# Fitting a nanobody to the strands of a phage head-tail adaptor

An exposed stretch of β-structure poses a mixed chemical problem: backbone groups need hydrogen-bond partners in the proper register, while nonpolar side chains lie among charged ones that are costly to strip of water. The site here is such a surface on a phage head-tail adaptor from Bacillaceae, and the binder is a nanobody. Each effect described rests on a computed assessment of a predicted structure, with nothing measured.

Target sequence: MRLTKTVYLLGEGEEVLVGWNDFGEPIYETISTKIPIQCEIEPYSSKLAENRYGIIVDVQYRLFTKPDERLKLGEKIEYKDKNYTITGVMDFDRHYEVLIKKDDA

Starting nanobody: EVQLVESGGGLVQPGGSLTLSCAASGSTSGIGLMAWYRQAPGKKRELVAGIKTDGSSHYMDSVKGRFTISRDNAKNSVYLQMNSLRAEDTAVYYCTALHTDAWTGELTAYWGQGTLVTVSS

The two are predicted to dock like this:
Amino acid sequence: MRLTKTVYLLGEGEEVLVGWNDFGEPIYETISTKIPIQCEIEPYSSKLAENRYGIIVDVQYRLFTKPDERLKLGEKIEYKDKNYTITGVMDFDRHYEVLIKKDDA
Amino acid sequence: EVQLVESGGGLVQPGGSLTLSCAASGSTSGIGLMAWYRQAPGKKRELVAGIKTDGSSHYMDSVKGRFTISRDNAKNSVYLQMNSLRAEDTAVYYCTALHTDAWTGELTAYWGQGTLVTVSS
């Protein structure tokens, strides 16, 4: 599967280097992170989701990704500077099909 | 939004050299500290080197003298020159950038997808 697009899974935070002190010792802080997810992404709809998967969910896009346990219902995705929430995750062993809905501004 | 793309990974013999590159795009004016991390199979991700916008840098002890971090602020890029490579340097290398929002001051860490370096004897 060729995956040519990137979306970002929004994380609670990870410890990352933010600087070092006068003695050269590293200073770390827990900072919100954006984790890149390689995917293909296409417009989708609740009607298509019901027809394809038999589920009734709000959805504006479908992603095709490699299997990734971090992609779960309720997690947040950023795409083109806009926020989305995962409303469906379908595991097909060799790939995921992930449904996302646009968050209210 | 900041997008980071790493490149330059590959297979190399012990004692060899590689240069990793990481280019940032998008909202790059707020980028400050950039860094390289690495994660070997079965190990925790660890810092390799960091560099501030003024060129000042920090290295983990095991790479001092072998690796050099540098950056080109005009190209929004960071580089890692790796010399005298050893088997224990085998890992996926990740680029990071700290971004400060000009309006809110909020600090966000962005990560690239990684580039594999394999040092095989």
């Amino acid at each position: 599967m060729r995956l040519t697009k990137t979306v970002y899974l929004l994380g609670e935070g990870e410890e990352v280097l933010v600087g070092w002190n006068d003695f050269g010792e590293p200073i770390y802080e827990t900072i919100s992170t954006k984790i890149p997810i390689q995917c293909e992404i296409e417009p989708y709809s609740s009607k298509l989701a019901e027809n394809r998967y038999g589920i009734i969910v709000d959805v504006q896009y479908r992603l095709f990704t490699k299997p990734d346990e971090r992609l779960k219902l309720g997690e947040k995705i950023e795409y083109k500077d806009k926020n989305y929430t995962i409303t469906g995750v379908m595991d097909f062993d060799r790939h995921y099909e992930v449904l996302i809905k646009k968050d209210d501004a | 939004e900041v997008q980071l793309v790493e490149s330059g990974g590959g297979l190399v013999q012990p004692g060899g050299s590689l240069t990793l590159s990481c280019a940032a795009s998008g909202s790059t004016s707020g980028i400050g500290l950039m860094a390289w991390y690495r994660q070997a199979p079965g190990k925790k991700r660890e810092l390799v080197a960091g560099i501030k916008t003024d060129g000042s840098s920090h290295y983990m002890d095991s790479v001092k003298g072998r690796f050099t971090i540098s950056r080109d602020n005009a190209k929004n890029s960071v580089y890692l020159q790796m010399n005298s490579l050893r088997a224990e340097d085998t890992a996926v290398y990740y680029c990071t950038a700290l971004h400060t929002d000009a309006w809110t001051g909020e600090l966000t860490a962005y990560w690239g997808q990684g580039t594999l370096v394999t040092v095989s004897s």

Numbering is sequential along each chain and follows no antibody scheme. Mutations are always in the nanobody, and each step modifies the template, meaning the best design so far.

## Step 1: p.Leu33Pro and p.Ala109Leu

With p.Leu33Pro and p.Ala109Leu, predicted binding is much weaker. In the template, Leu33 of CDR1 rests on target Leu17 and Val18, while Ala109 of CDR3 touches target Val16 and pairs its backbone with target Ser32 and Lys34. The variant has no reliable pose. Proline may distort CDR1, but either mutation could be responsible.

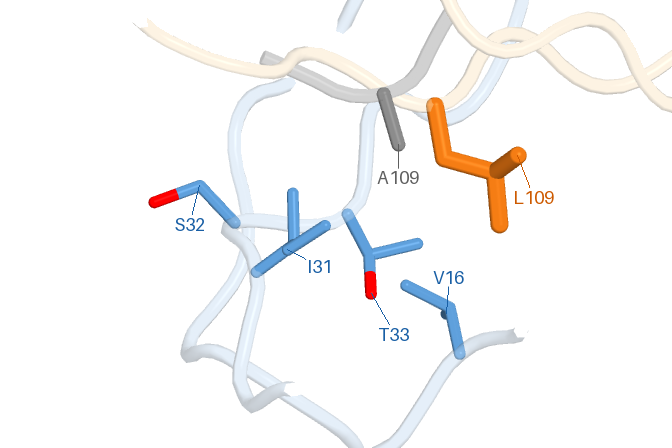
The p.Ala109Leu mutation, old side chain gray and new orange, with target Val16, Ile31, Ser32 and Thr33 in blue. Throughout, dashed lines are the polar contacts of just the one model drawn; the text counts only contacts that most of the models share.

## Step 2: p.Ser57Thr and p.Leu98Phe

Predicted affinity decreases with p.Ser57Thr and p.Leu98Phe. Ser57 of CDR2 only grazes target Trp20, whereas Leu98 of CDR3 lies against target Val18. A rigid ring may fit poorly there, although the new arrangement is uncertain and the two effects cannot be separated.

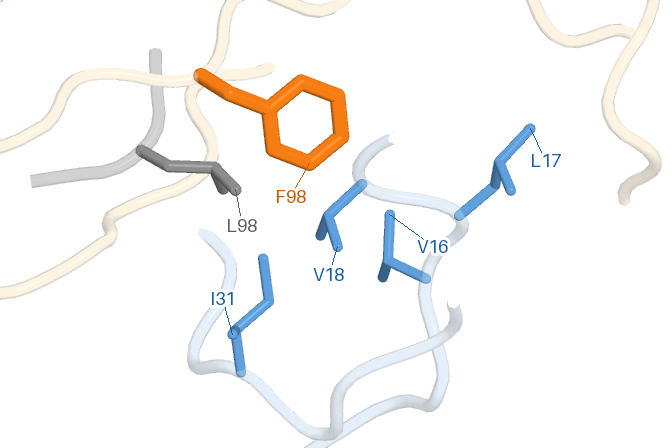
The p.Leu98Phe mutation beside target Val16, Leu17, Val18 and Ile31.

## Step 3: p.Trp103Asp and p.Ala109Val

Together, p.Trp103Asp and p.Ala109Val leave predicted binding essentially unchanged. CDR3 position 103 makes no lasting target contact as either residue. Val109 adds packing against target Ile31 and Thr33 but loses the backbone bond to target Lys34, so gains and losses may cancel. The starting design remains the template.

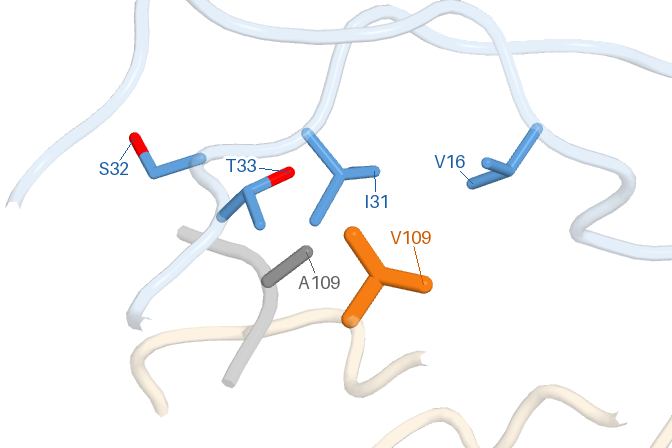
The p.Ala109Val mutation among target Val16, Ile31, Ser32 and Thr33.

## Step 4: p.Leu33Arg and p.His58Lys

The variant carrying p.Leu33Arg and p.His58Lys underperforms badly in silico. His58 of CDR2 ordinarily sits against target Trp20 and Pro26 and hydrogen-bonds to the backbone of target Gly24. Both mutations bring long, charged side chains to largely nonpolar surfaces, a plausible penalty, though the variant cannot be placed with confidence.

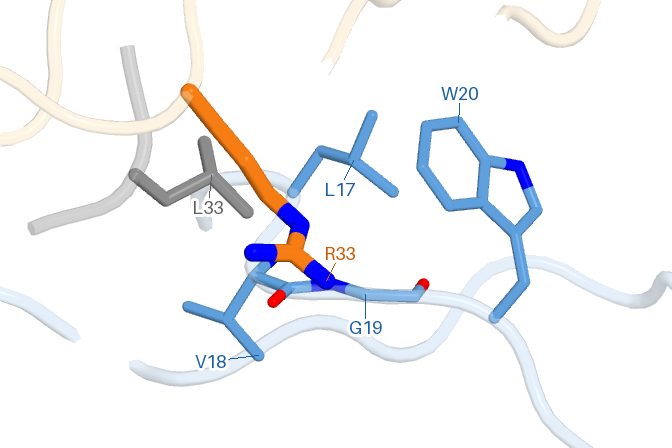
The p.Leu33Arg mutation near target Leu17, Val18, Gly19 and Trp20.

## Step 5: p.Gly50Trp

On its own, p.Gly50Trp sharply decreases predicted affinity. Gly50 of CDR2 is just within reach of target Leu17 and Trp20, and with tryptophan there no dependable complex emerges. The absence of a side chain probably lets the target approach closely.

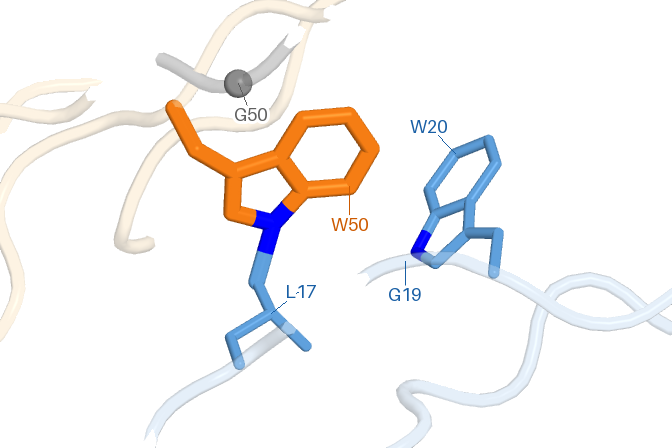
The p.Gly50Trp mutation with target Leu17, Gly19 and Trp20.

## Step 6: p.Ala109Val

Taken alone, p.Ala109Val performs about like the template in silico and is not kept. Valine reaches target Ile31 and Thr33 with its backbone pairing intact. However, nanobody Trp111 loses contact with target Val16 and Thr33, suggesting that packing is merely redistributed.

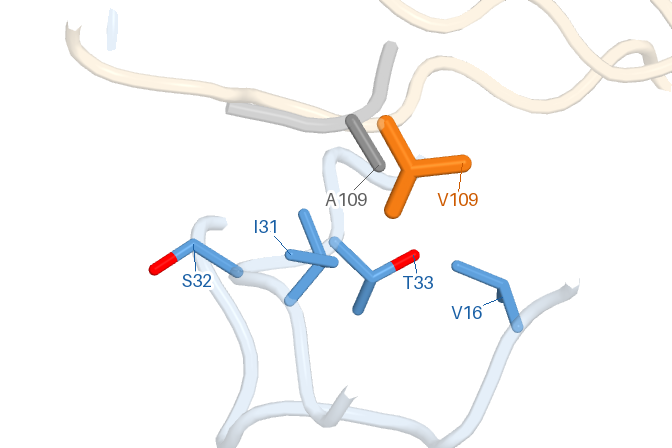
The p.Ala109Val mutation beside target Val16, Ile31, Ser32 and Thr33.

## Step 7: p.His58Phe and p.Leu107Arg

With p.His58Phe and p.Leu107Arg, predicted binding is stronger, and both enter the template. Phe58 gives up histidine's hydrogen bond but lies against target Trp20, Gly24 and Pro26. In CDR3, Arg107 preserves leucine's contact with target Ile31 and adds a salt bridge to target Glu29. Arginine's aliphatic stem and charged tip seem suited to that mixed patch, but this step alone cannot assign the credit.

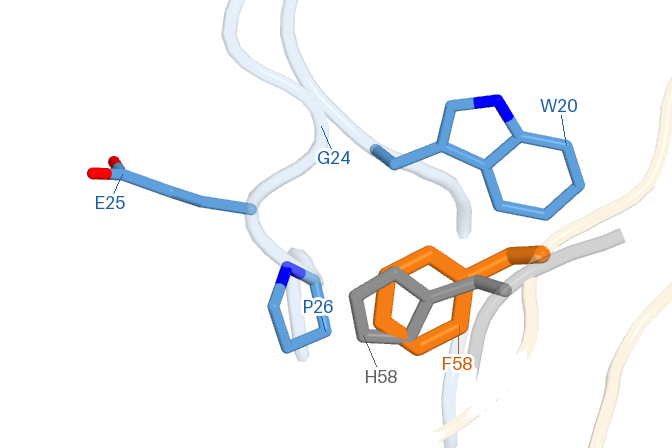
The p.His58Phe mutation with target Trp20, Gly24, Glu25 and Pro26.

## Step 8: p.Gly50Met and p.Ser56Phe

Combining p.Gly50Met with p.Ser56Phe makes predicted binding much weaker. Both original CDR2 residues only brush target Trp20, and the enlarged pair yields no trustworthy pose. Crowding at position 50 would agree with step 5, although Phe56 may contribute.

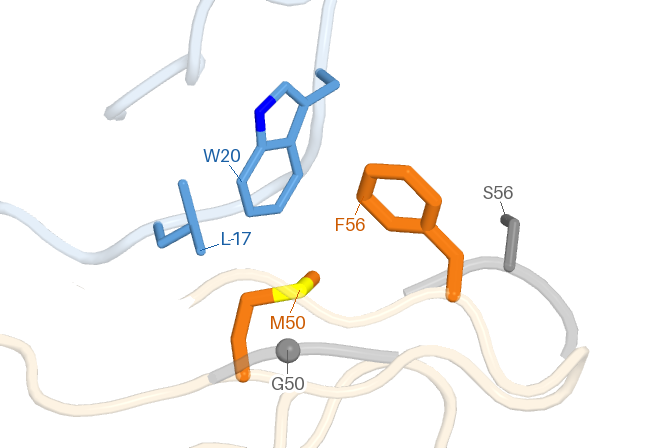
The p.Gly50Met and p.Ser56Phe mutations near target Leu17 and Trp20.

## Step 9: p.Leu33Asp and p.Leu98Val

The pair p.Leu33Asp and p.Leu98Val underperforms in silico. Leu33 in this template covers target Leu17, Val18 and Trp20, whereas aspartate hardly reaches target Val18 and Gly19. The shorter Val98 retains target Ile31 but loses target Val18. Thinner hydrophobic cover over this strand is the likely cost.

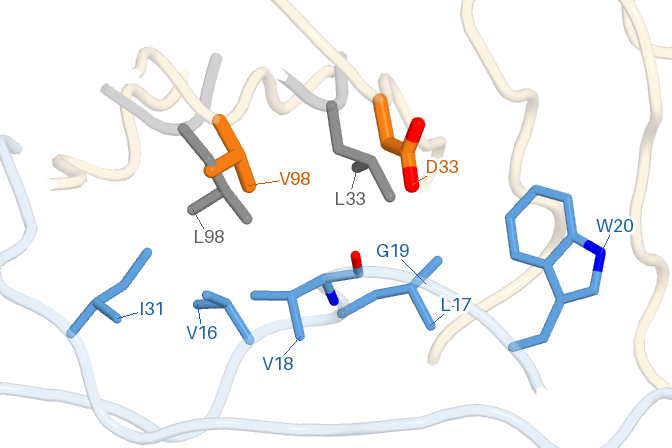
The p.Leu33Asp and p.Leu98Val mutations with target Val16 through Trp20 and Ile31.

## Step 10: p.Leu33Arg

Predicted affinity decreases with p.Leu33Arg alone. The variant's position on the target is uncertain, but the comparison isolates the loss to this residue. The patch formed by target Leu17, Val18 and Trp20 appears to prefer leucine to a charged partner.

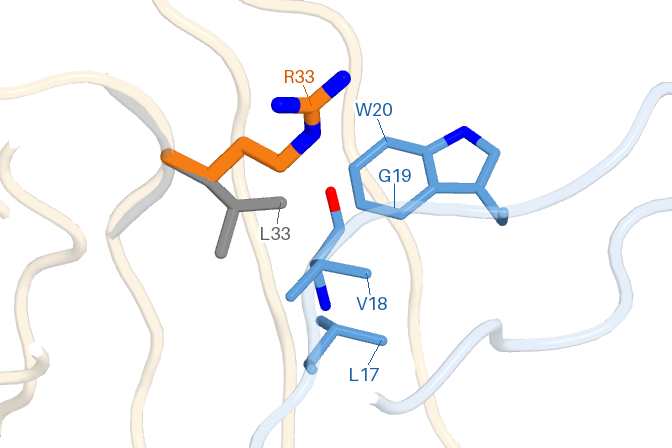
The p.Leu33Arg mutation, overlaid on the template's pose, with target Leu17 through Trp20.

## Step 11: p.Ala109Val

On the current template, p.Ala109Val again leaves predicted affinity about level, so alanine stays. Valine gains contact with target Thr33 and loses the backbone bond to target Lys34, apparently an even trade.

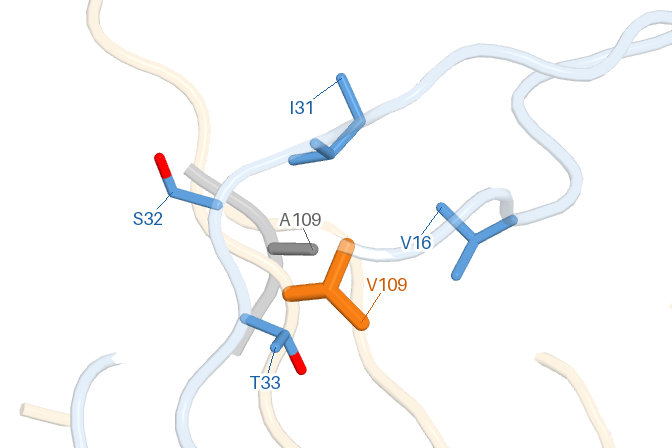
The p.Ala109Val mutation with target Val16, Ile31, Ser32 and Thr33.

## Step 12: p.Gly50Ile and p.Lys52Leu

Introducing p.Gly50Ile and p.Lys52Leu gives far weaker predicted binding. Lys52 of CDR2 normally leans on target Trp20, and the variant settles into no convincing pose. Losing lysine may matter, but every variant with a bulky residue 50 fares poorly, which points toward steric obstruction.

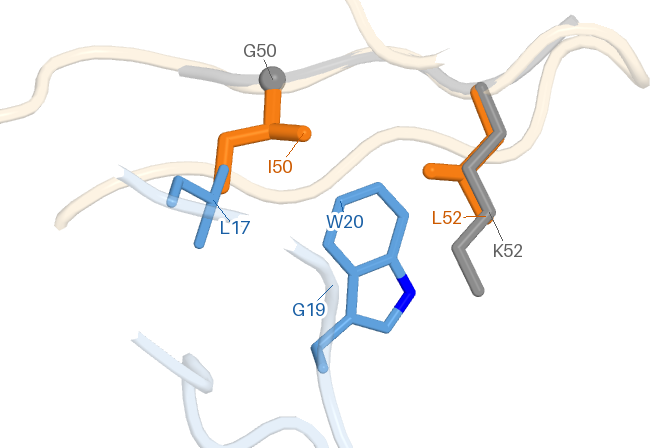
The p.Gly50Ile and p.Lys52Leu mutations, overlaid on the template's pose, with target Leu17, Gly19 and Trp20.

## Step 13: p.Phe58His

The reversion p.Phe58His makes no appreciable difference to predicted binding, and the template keeps phenylalanine. Histidine recovers the hydrogen bond to target Gly24, while either ring contacts target Trp20 and Pro26. This implies that Arg107 supplies most of the gain in step 7.

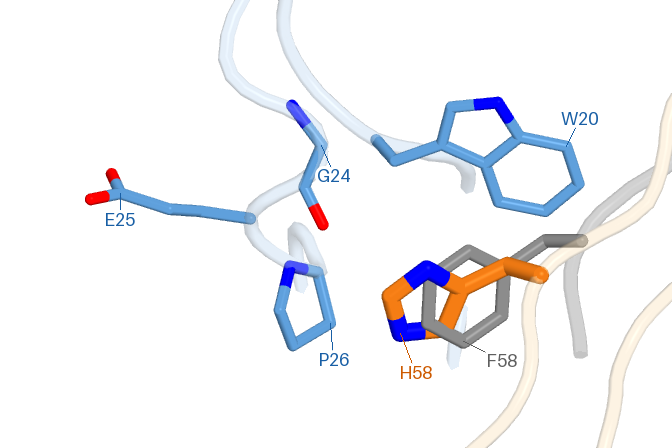
The p.Phe58His mutation beside target Trp20, Gly24, Glu25 and Pro26.

## Step 14: p.Leu98Phe and p.Thr108Leu

With p.Leu98Phe and p.Thr108Leu, predicted affinity decreases steeply. In the template, Leu98 spans target Val18 and Ile31, and Thr108 of CDR3 touches target Lys34. The new contacts cannot be read reliably. Phe98 also occurs in step 2, making it a suspect, but it is never tested alone.

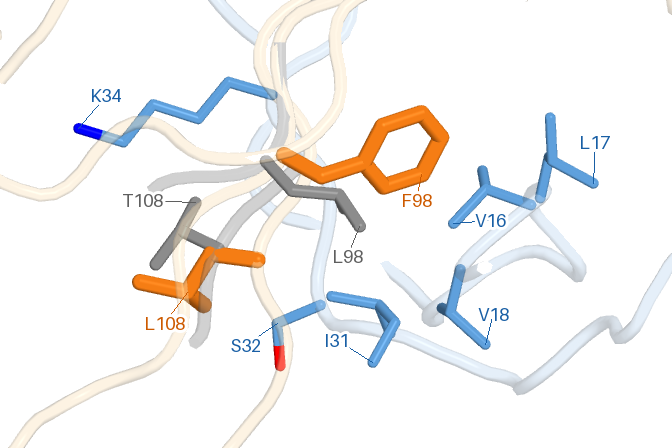
The p.Leu98Phe and p.Thr108Leu mutations, overlaid on the template's pose, near target Val18, Ile31 and Lys34.

## Step 15: p.Thr108Trp

On its own, p.Thr108Trp greatly increases predicted affinity and joins the template. Where threonine meets only target Lys34, the indole spreads across target Leu10, Ser32, Thr33 and Lys34. Its broad face probably buries more nonpolar surface, including the lysine's methylenes, and outweighs lost contacts such as that of nanobody Trp111 with target Val16.

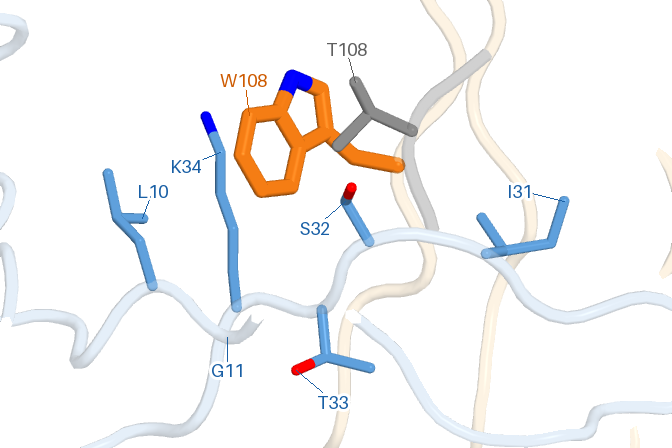
The p.Thr108Trp mutation with target Leu10, Ser32, Thr33 and Lys34.

## Step 16: p.Arg107Trp and p.Trp108Asp

The combination of p.Arg107Trp and p.Trp108Asp underperforms by a wide margin in silico. Trp107 contacts target Val18 and Ile31 but forfeits the salt bridge to target Glu29. Asp108 forms a salt bridge with target Lys34 while abandoning target Leu10, Ser32 and Thr33. The new ion pair and packing seem a poor substitute for what is removed.

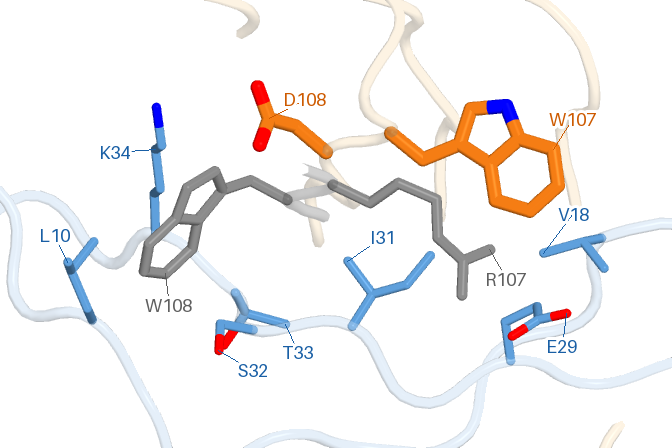
The p.Arg107Trp and p.Trp108Asp mutations near target Leu10, Val18, Glu29, Ile31 and Lys34.

## Step 17: p.Phe58Tyr and p.Ala109Tyr

The variant carrying p.Phe58Tyr and p.Ala109Tyr outperforms the template in silico and replaces it. Tyr58 maintains the contacts with target Trp20 and Pro26. Tyr109 keeps its backbone pairing, adds a hydrogen bond to the backbone of target Leu17, and covers target Val16 and Ile31, while nanobody Arg107 withdraws from the latter. These contacts suggest that Tyr109 helps by linking two target strands, but neither mutation is isolated.

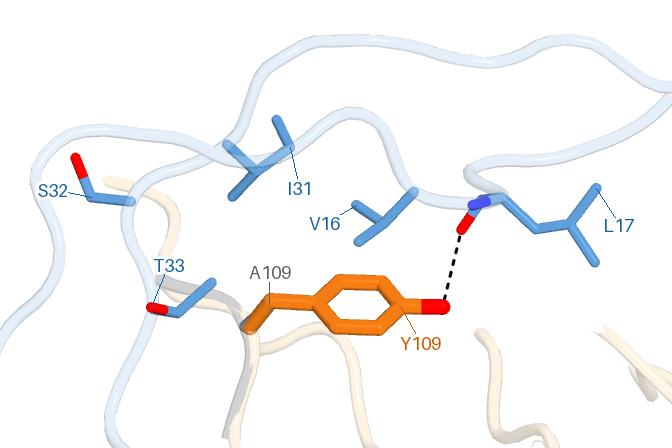
The p.Ala109Tyr mutation among target Val16, Leu17, Ile31, Ser32 and Thr33.

## Step 18: p.Tyr110Arg

Predicted binding is weaker with p.Tyr110Arg, so tyrosine stays. Tyr110 of CDR3 lies along target Lys34 and hydrogen-bonds to it. Arginine retains the packing but loses that bond and brings two positive charges together, which probably explains the decline.

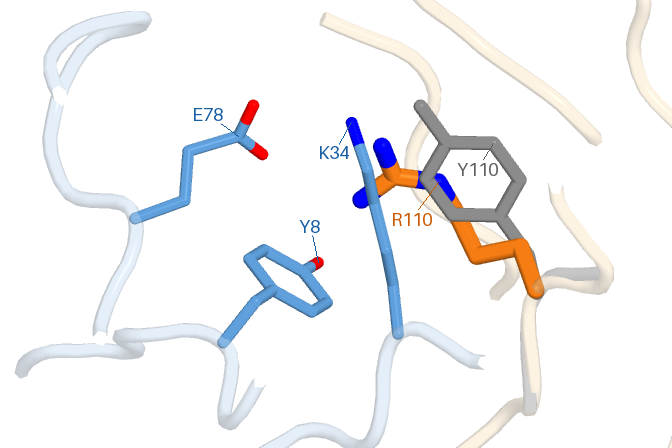
The p.Tyr110Arg mutation with target Tyr8, Lys34 and Glu78.

## The design with p.His58Tyr, p.Leu107Arg, p.Thr108Trp and p.Ala109Tyr

The best design overall is the template from step 17. Its interface is confidently modelled, and its predicted binding is much stronger than that of the starting nanobody.

Final sequence: EVQLVESGGGLVQPGGSLTLSCAASGSTSGIGLMAWYRQAPGKKRELVAGIKTDGSSYYMDSVKGRFTISRDNAKNSVYLQMNSLRAEDTAVYYCTALHTDAWTGERWYYWGQGTLVTVSS

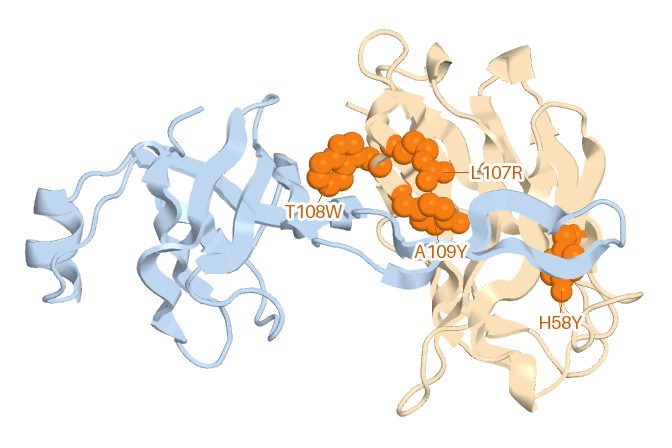
The whole final complex, with the target pale blue, the nanobody pale orange and side chains that differ from the start as orange spheres.

## What this target wants from a binder

The predictions favor a CDR3 that pairs its backbone with target Ser32 and Lys34 and covers the surrounding surface. That means arginine at 107 for target Glu29, tryptophan at 108 reaching target Leu10, and tyrosine at 110 against target Lys34. Tyrosine at 109 belongs to the best combination, whereas valine adds no net benefit.

Around target Leu17 through Pro26, they favor leucines at nanobody positions 33 and 98, glycine at 50 and an aromatic ring at 58. The framework also contributes in the models, with Tyr37 hydrogen-bonding to the backbone of target Leu17 and Arg45 pairing with target Glu14, though neither is varied.

The predictions argue against charge at 33, bulk at 50 and a positive side chain at 110. Replacing Leu98 or putting aspartate at 108 also looks unfavorable, although that evidence comes only from paired mutations.